Editing a minibinder against a MarR-type helix-turn-helix protein

The target was an HTH marR-type domain-containing protein from Eubacteriales.

Target sequence: MSEIKHIGRKINILSHKIKRRIGKVSLEYGISSMQAKILGYIFHQAPKRDIFQKTIEEEFDIRRSSVTSVLSLMEKNGLIERVSVCEDARLKKIILTDKGIEVHKSVYKEIEIVESIIYDSLSKEELELFSEILERLSKKIAD

Starting binder sequence: QPLSFFAWYELFIRFYRLLRRRDRGGSGPDPAEEAELMALAERLAEESPSEYVREQARALLERFRARRR

Structure prediction before any mutation:
Amino acid sequence: MSEIKHIGRKINILSHKIKRRIGKVSLEYGISSMQAKILGYIFHQAPKRDIFQKTIEEEFDIRRSSVTSVLSLMEKNGLIERVSVCEDARLKKIILTDKGIEVHKSVYKEIEIVESIIYDSLSKEELELFSEILERLSKKIAD
Amino acid sequence: QPLSFFAWYELFIRFYRLLRRRDRGGSGPDPAEEAELMALAERLAEESPSEYVREQARALLERFRARRR
């Protein structure tokens, strides 16, 4: 064990490999990383709540003008729609189109493939220890 | 466990399309289709090996039932 070093670099390399696999799917659909994150957010929050532009501004802590630009491009590209809520035409919730759902599904499928590779490569004991180690290191480094 | 997530995605897509149709001013959901989707969601909420899938299925049931009222 005398040659265990450069752990931080190894973590960065693994993270880059994971991000590259997932990002390749986003690029194939011609969308940015931010657009992919917004699609996932809308998809996963839909069982819990309606999503408005302000919801996205707050979740991502991004200026209104930047969110407006991103959402307008996503709408133009057919990924999302805005629909009026009840009788208040000024209040519009954001929903996914079939195209938006398919793009997110493709991204999430790649995430699931990566998870499957990890699960198939490690024992249950190794997975549990690895998860604990990652959480511990994350807390220590955040200080 | 990819198949557990994919089964949930299929349920959610069907549910999402119902909500979207309603939001666009379409007719309300077919009672038979709604009952089928709720039954599937109940199964996932109790039987899925994934805690994430169970939580999402429960949230979907709660929201769907609340919209009926």
């Amino acid at each position: 064990m005398s040659e265990i070093k450069h752990i931080g670099r190894k973590i960065n390399i693994l993270s880059h490999k994971i991000k590259r696999r997932i990002g390749k799917v986003s690029l194939e659909y011609g969308i940015s990383s931010m657009q992919a994150k917004i699609l996932g957010y809308i998809f996963h929050q839909a069982p819990k709540r309606d999503i408005f532009q302000k919801t996205i501004e707050e979740e991502f802590d991004i200026r209104r003008s930047s969110v407006t630009s991103v959402l307008s491009l996503m709408e133009k590209n057919g990924l999302i729609e805005r629909v009026s809520v009840c009788e208040d035409a000024r209040l519009k919730k954001i929903i996914l189109t079939d195209k938006g759902i398919e793009v997110h599904k493709s991204v999430y499928k790649e995430i699931e493939i990566v998870e499957s590779i990890i699960y198939d490569s490690l024992s249950k004991e190794e997975l549990e220890l690895f998860s604990e180690i990652l959480e511990r290191l994350s807390k220590k480094i955040a200080d | 466990q990819p198949l557990s997530f994919f089964a949930w995605y299929e349920l959610f897509i069907r549910f999402y399309r119902l909500l979207r149709r309603r939001d666009r001013g379409g007719s309300g959901p077919d009672p038979a289709e709604e009952a089928e989707l709720m039954a599937l969601a109940e199964r996932l909420a109790e039987e899925s090996p994934s805690e994430y899938v169970r939580e999402q299925a429960r949230a979907l049931l709660e929201r769907f039932r609340a919209r009926r009222r």

Every structure and every verdict on binding here came from computed predictions of the interface, not from measurement.

1. The first round changed binder proline 29 to glycine, in a loop that made no persistent contact with the target. The modelled interface improved, and this became the template. Gly29 stayed clear of the target too, and binder Arg67 lost its salt bridge to target Asp50. The contacts did not explain the gain, though a more flexible loop may have let the helices settle differently.

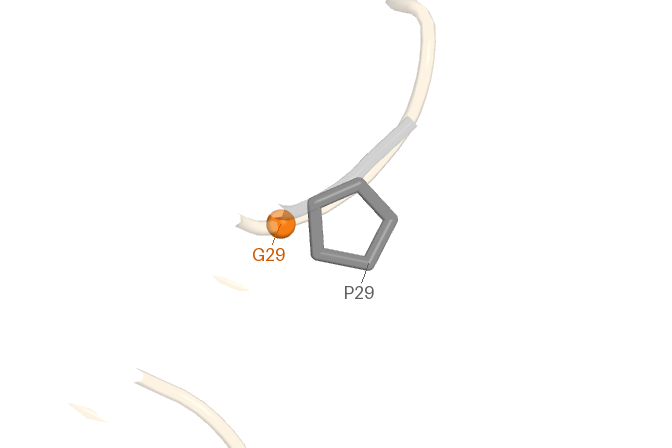
Proline 29 to glycine, with the old side chain gray and the new orange; target residues are blue in the close-ups, but none is near enough to appear here. Each close-up shows one of several predicted models, with close polar atoms joined by dashes; the text goes by what most predictions agree on, which may be fewer bonds.

2. Three edits came together: tyrosine 16 to phenylalanine and arginine 20 to tyrosine in helix 1, and glutamine 56 to asparagine in helix 3. Tyr16 and Arg20 had hydrogen-bonded to the target's Leu96 backbone, Arg20 had also paired with target Asp98, and Gln56 had bonded to the target's His44 backbone. The variant was far less likely to bind, by the model, and was dropped. It could not be placed reliably, perhaps because it had shed both a hydroxyl and a positive charge near Leu96.

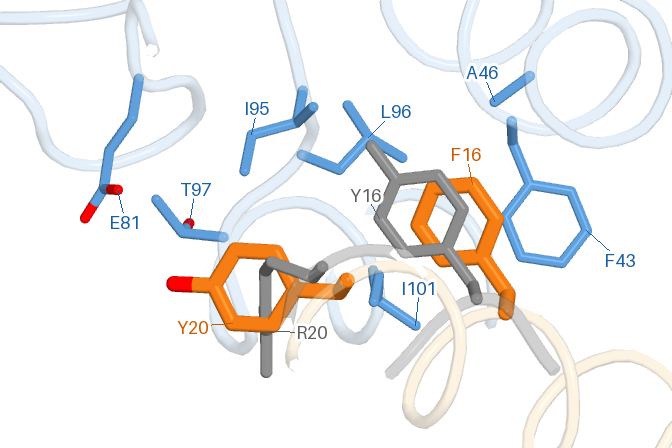
Tyrosine 16 to phenylalanine and arginine 20 to tyrosine, with target Phe43, Glu81, Ile95, Leu96 and Ile101.

3. Arginine 17 to asparagine altered a helix 1 residue that had formed a salt bridge with target Asp98. The predicted effect was strongly negative, and the template stood. No dependable binding mode emerged. Asparagine is short and neutral, so this lone edit suggested that Asp98 needed a long, positively charged partner here.

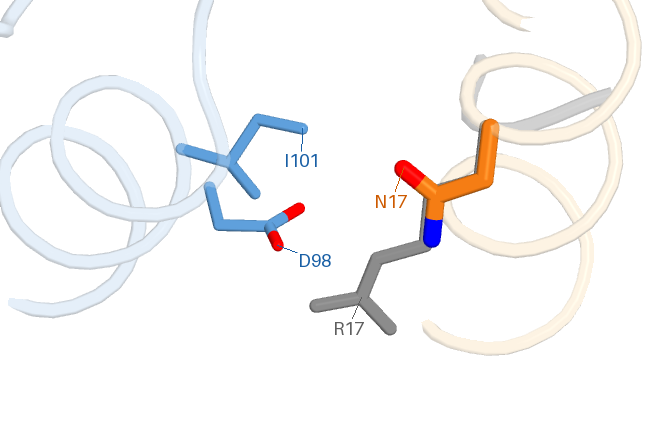
Arginine 17 to asparagine, with target Asp98 and Ile101.

4. This round combined tyrosine 9 to lysine, tyrosine 52 to arginine and glutamine 56 to asparagine. Tyr9 had lain against target Phe43, Lys105 and Tyr108 and hydrogen-bonded to His104, while the other two had bonded to target His44. A weaker binder was expected, so the edits were discarded. Lys9 still reached His104 and Tyr108, but Arg52 left the interface and Asn56 only grazed target Pro47. The lost ring at position 9 and the lost His44 bonds were both plausible causes.

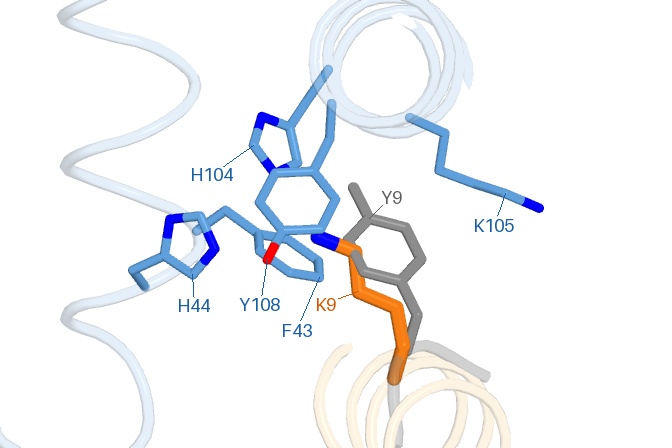
Tyrosine 9 to lysine, with target Phe43, His44, His104, Lys105 and Tyr108.

5. Next came phenylalanine 15 to tyrosine, leucine 19 to methionine and arginine 68 to glutamate. Of the old residues, only Leu19 had reached the target, brushing Ala46. The modelled interface deteriorated, and the template was kept. None of the new side chains engaged the target. Binder Trp8 and Phe12 gained contacts while Phe5 and Asp23 lost some, so the effect was probably indirect.

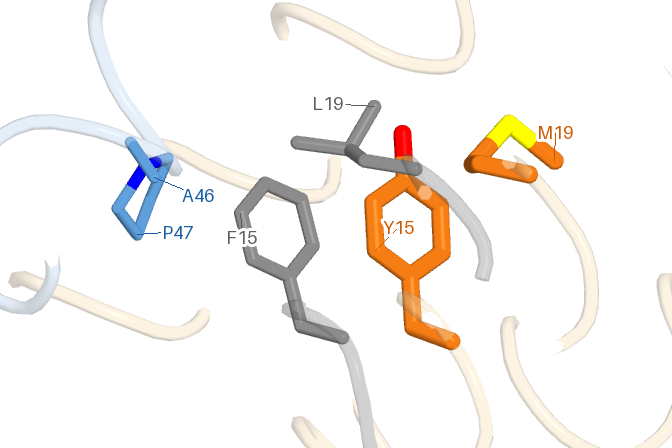
Leucine 19 to methionine and phenylalanine 15 to tyrosine, with target Ala46 and Pro47.

6. The edits were glutamate 10 to isoleucine, isoleucine 13 to valine and arginine 69 to tryptophan. Glu10 had paired with target Lys105, Ile13 had rested against target Phe43 and Ile101, and the terminal Arg69 had been free. The set was predicted to be highly deleterious and was abandoned. The complex was too uncertain to interpret. Removing an acid that faced a lysine-rich helix may have hurt, but the edits could not be separated.

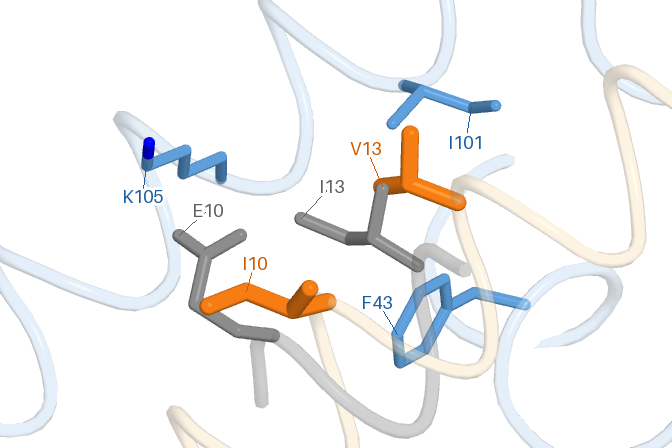
Isoleucine 13 to valine and glutamate 10 to isoleucine, with target Phe43, Ile101 and Lys105.

7. Helix 1 received phenylalanine 6 to aspartate, tyrosine 16 to asparagine and aspartate 23 to tyrosine. Phe6 had made no lasting contact in the template. Tyr16 had touched target Phe43, Ala46 and Ile101 besides bonding to the Leu96 backbone, and Asp23 had paired with target Lys93. The modelled interface improved greatly, giving a new template. Asp6 formed a salt bridge with target Lys109, Asn16 kept the backbone bond with less bulk, and Tyr23 spread across Val83, Lys93 and Ile95 on the target's strands. Binder Trp8 engaged target Phe43 and Pro47, although Glu10 lost its salt bridge. Each edit made chemical sense, but none could be credited alone.

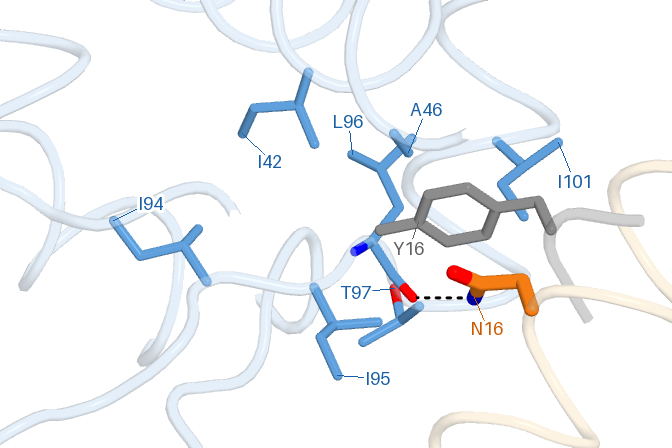
Tyrosine 16 to asparagine, with target Ile42, Ala46, Ile95, Leu96 and Ile101.

8. Aspartate 6 to glutamate, tyrosine 9 to asparagine and tyrosine 23 to phenylalanine followed. Asp6 had paired with target Lys109, Tyr9 had sat among target Phe43, Ile101, His104 and Lys105, and Tyr23 had covered the target's strands. By the model, binding became much less likely, and the template stayed. No trustworthy arrangement was found. Two edits were conservative, so the likeliest cause was the small, polar Asn9 leaving an aromatic site unfilled.

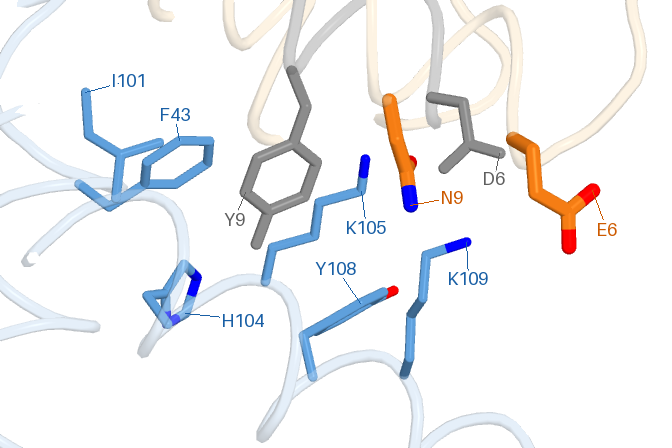
Tyrosine 9 to asparagine and aspartate 6 to glutamate, laid onto the earlier design's pose, with target Phe43, His104, Lys105, Tyr108 and Lys109.

9. This round made three helix 1 edits: phenylalanine 5 to methionine, phenylalanine 15 to tryptophan and arginine 22 to tyrosine. Phe5 had touched target Tyr108, Phe15 had met target Ala46 and Pro47, and Arg22 had stood clear. The variant was expected to be a stronger binder and became the template. Met5 reached Phe43 as well as Tyr108, Trp15 lay against Ala46, and Tyr22 remained outside the interface. Binder Tyr9 also regained contact with Tyr108. Flexible methionine may have fitted better between the target's rings, though its share was not isolated.

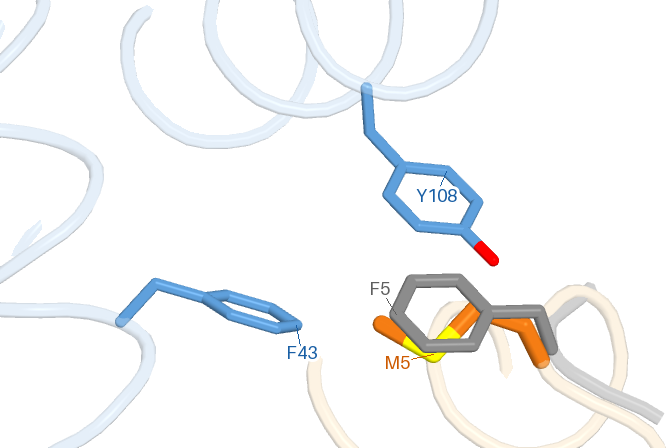
Phenylalanine 5 to methionine, with target Phe43 and Tyr108.

10. Leucine 60 to methionine changed a helix 3 residue that had only skimmed target Pro47. The edit was predicted to be neutral and was not kept. Met60 made the same glancing contact, as might be expected of a similar hydrophobic side chain at the rim.

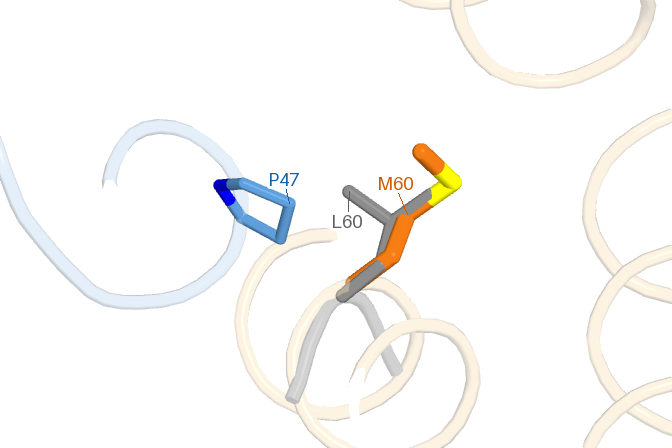
Leucine 60 to methionine, with target Pro47.

11. Isoleucine 13 to valine was now tried alone, where the old residue had leaned on target Ile101. The modelled interface was essentially unchanged, and so the template remained. Val13 preserved the contact with one methyl group fewer, which made this edit an unlikely sole cause of the result in round 6.

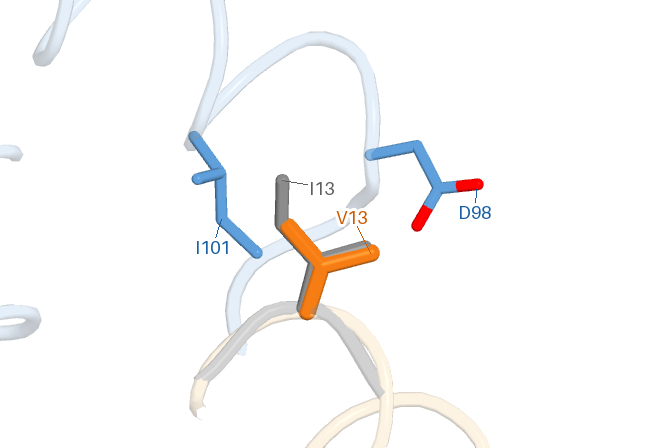
Isoleucine 13 to valine, with target Asp98 and Ile101.

12. Aspartate 6 to phenylalanine was joined by tyrosine 52 to proline and glutamine 56 to tyrosine. Asp6 had paired with target Lys109, and the other two had hydrogen-bonded to target His44. A much weaker binder was predicted, and the set was rejected. Phe6 lay against Lys105 and Lys109 without balancing their charge. Pro52 lost the target, while Tyr56 bonded to the Phe43 backbone and touched His44 and Pro47. Those new contacts apparently did not offset the lost salt bridge and Tyr52 ring, and proline may also have distorted helix 3.

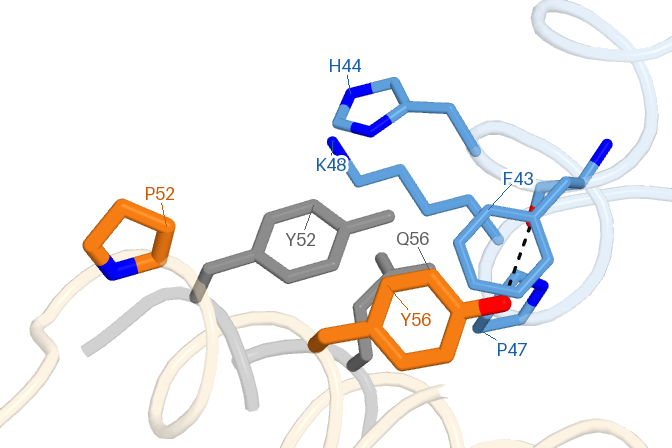
Glutamine 56 to tyrosine and tyrosine 52 to proline, with target Phe43, His44, Pro47 and Lys48.

13. The round brought methionine 5 to phenylalanine, phenylalanine 12 to tyrosine and leucine 60 to phenylalanine. Met5 had spanned target Phe43 and Tyr108, Phe12 had nestled among target Phe43, Ala46, Pro47, Leu96 and Ile101, and Leu60 had skirted Pro47. The predicted effect was negative, leaving the template in place. Phe5 missed Phe43, Phe60 stayed marginal, and Tyr12 bonded to the target backbone at Ile42 and Phe43 but lost Ala46. Binder Asp6 also lost its salt bridge. Fitting a hydroxyl into that nonpolar pocket may have shifted the helix, although the reversal at position 5 could also have contributed.

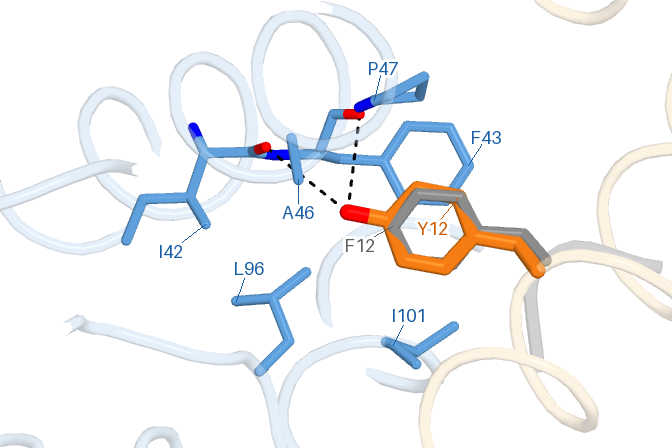
Phenylalanine 12 to tyrosine, with target Ile42, Phe43, Ala46, Pro47, Leu96 and Ile101.

14. Three aromatics were exchanged: tryptophan 8 to phenylalanine, tyrosine 9 to phenylalanine and tyrosine 52 to phenylalanine. Trp8 had covered target Phe43 and Pro47, and the tyrosines had hydrogen-bonded to target His104 and His44, respectively. The predicted effect was negligible, and the template was retained. Both bonds disappeared, but Phe8 still met Phe43, and Phe9 and Phe52 still lay against their histidines. The rings seemed to matter more than the hydroxyls.

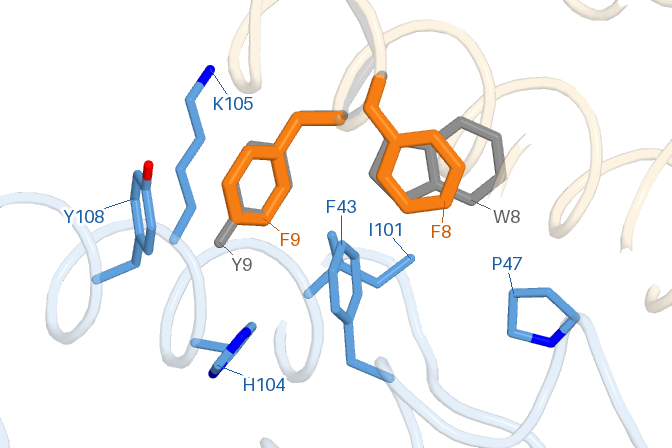
Tyrosine 9 to phenylalanine and tryptophan 8 to phenylalanine, with target Phe43, Pro47, His104 and Tyr108.

15. Isoleucine 13 to alanine shortened the side chain that had rested on target Ile101. Binding was about as likely as before, by the model, and the edit was not adopted. Ala13 merely brushed target Asp98 and Ile101, and binder Asp6 switched its salt bridge from target Lys109 to Lys105. Bulk at position 13 appeared dispensable.

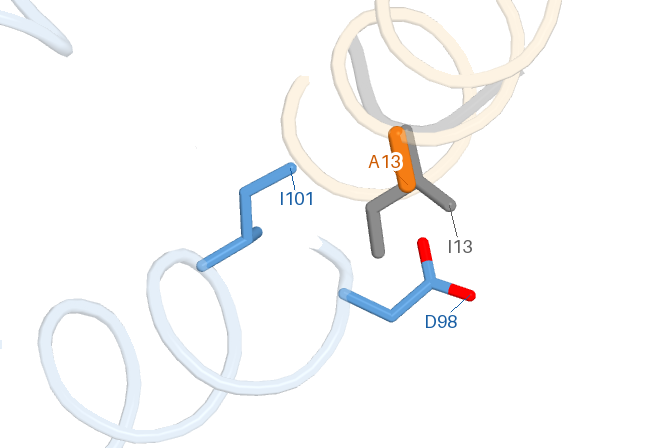
Isoleucine 13 to alanine, with target Asp98 and Ile101.

16. Tyrosine 9 to phenylalanine and isoleucine 13 to alanine were combined with glutamine 56 to asparagine. The old residues had engaged, respectively, the target surface around His104, Ile101 and the His44 backbone. Together the edits were predicted to be neutral, so the template held. Phe9 kept most of its packing, Ala13 and Asn56 made only light contact, and binder Arg20 lost its salt bridge to target Asp98. This tolerance of Asn56 pointed toward the other edits in rounds 2 and 4.

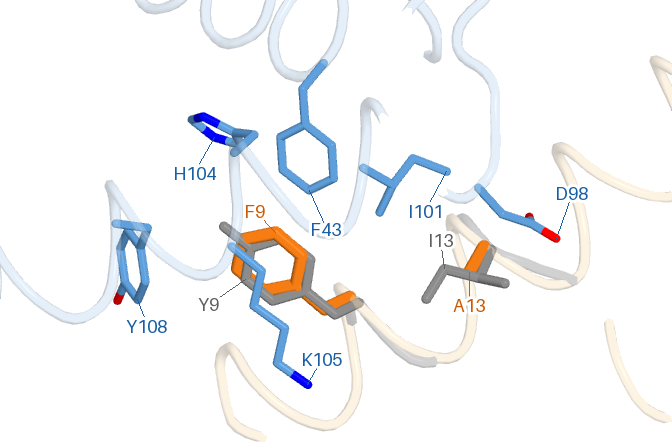
Tyrosine 9 to phenylalanine and isoleucine 13 to alanine, with target Phe43, Ile101, His104 and Tyr108.

17. Phenylalanine 12 to leucine replaced the ring that had filled the pocket between target Phe43, Ala46, Pro47, Leu96 and Ile101. The modelled interface deteriorated, and the edit was set aside. Leu12 reached only Phe43, while binder Asp6 lost its salt bridge and Tyr9 its hydrogen bond. Hydrophobicity alone seemed insufficient, as the pocket probably needed the breadth of a ring.

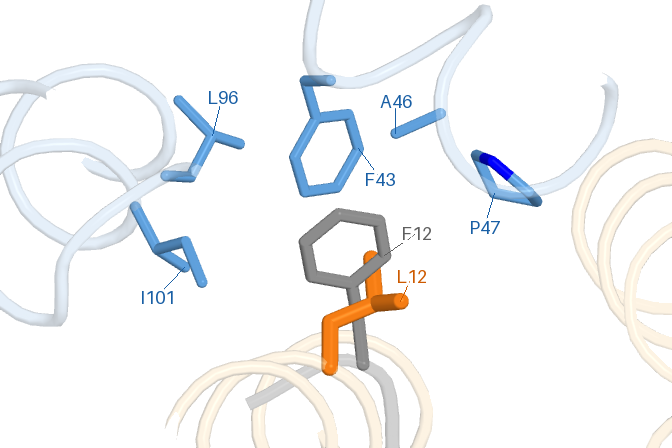
Phenylalanine 12 to leucine, with target Phe43, Ala46, Pro47, Leu96 and Ile101.

18. Tyrosine 9 to phenylalanine and isoleucine 13 to alanine were tried with leucine 60 to isoleucine. Tyr9 had bonded to target His104, Ile13 had touched target Ile101, and Leu60 had grazed target Pro47. The variant was expected to bind about as well as the template, which it did not replace. Ile60 sat more firmly on Pro47, but binder Met5 lost target Phe43 and Arg20 lost target Asp98. Small gains and losses may have cancelled.

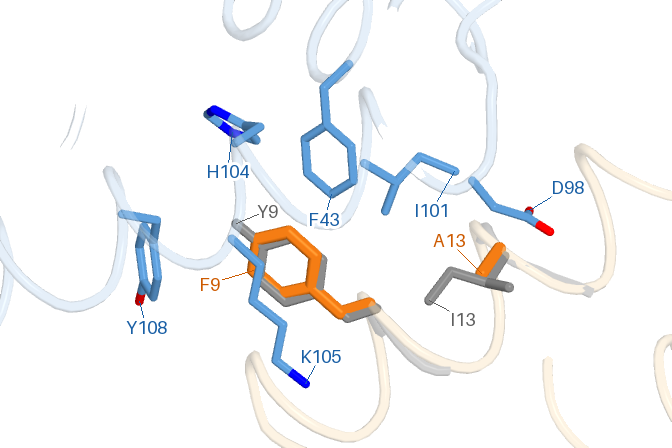
Tyrosine 9 to phenylalanine and isoleucine 13 to alanine, with target Phe43, Asp98, Ile101, His104 and Tyr108.

The best design overall was the template from round 9, carrying the edits of rounds 1, 7 and 9. Its interface was confidently modelled, and it was expected to be a much stronger binder than the starting design.

Final binder sequence: QPLSMDAWYELFIRWNRLLRRYYRGGSGGDPAEEAELMALAERLAEESPSEYVREQARALLERFRARRR

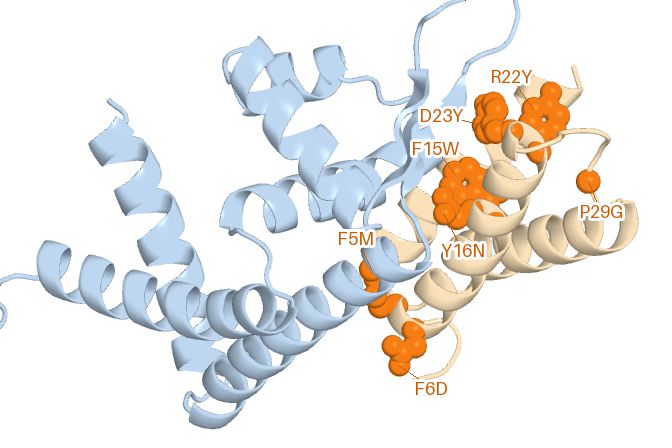
The final complex, with the target pale blue, the binder pale orange and the side chains that differ from the start as orange spheres.

For this target, the predictions favored a long binder helix with an aromatic core and charged partners on either side. Single edits gave the clearest evidence: binder Phe12 in the nonpolar pocket beside target Phe43, and Arg17 opposite target Asp98. Position 9 appeared to need a ring against target His104 and Tyr108, with the hydroxyl optional.

Grouped edits supported a flexible hydrophobic residue at binder position 5, an acid at 6 facing the target's lysines, a compact hydrogen-bonding side chain at 16 for the target's Leu96 backbone, and tyrosine at 23 over the target's strands. The best design also kept Arg20 and Arg24 near target Glu81, while helix 3 offered an aromatic at 52 to target His44 and Arg63 to target Asp50. Binder positions 13 and 60 tolerated several nonpolar residues.

The predictions argued against shrinking Phe12 or swapping Arg17 for a short, neutral residue. Less directly, they also disfavored a hydroxyl at 12, losing the rings at 9 or 52, and stripping the polar groups from 16 and 20.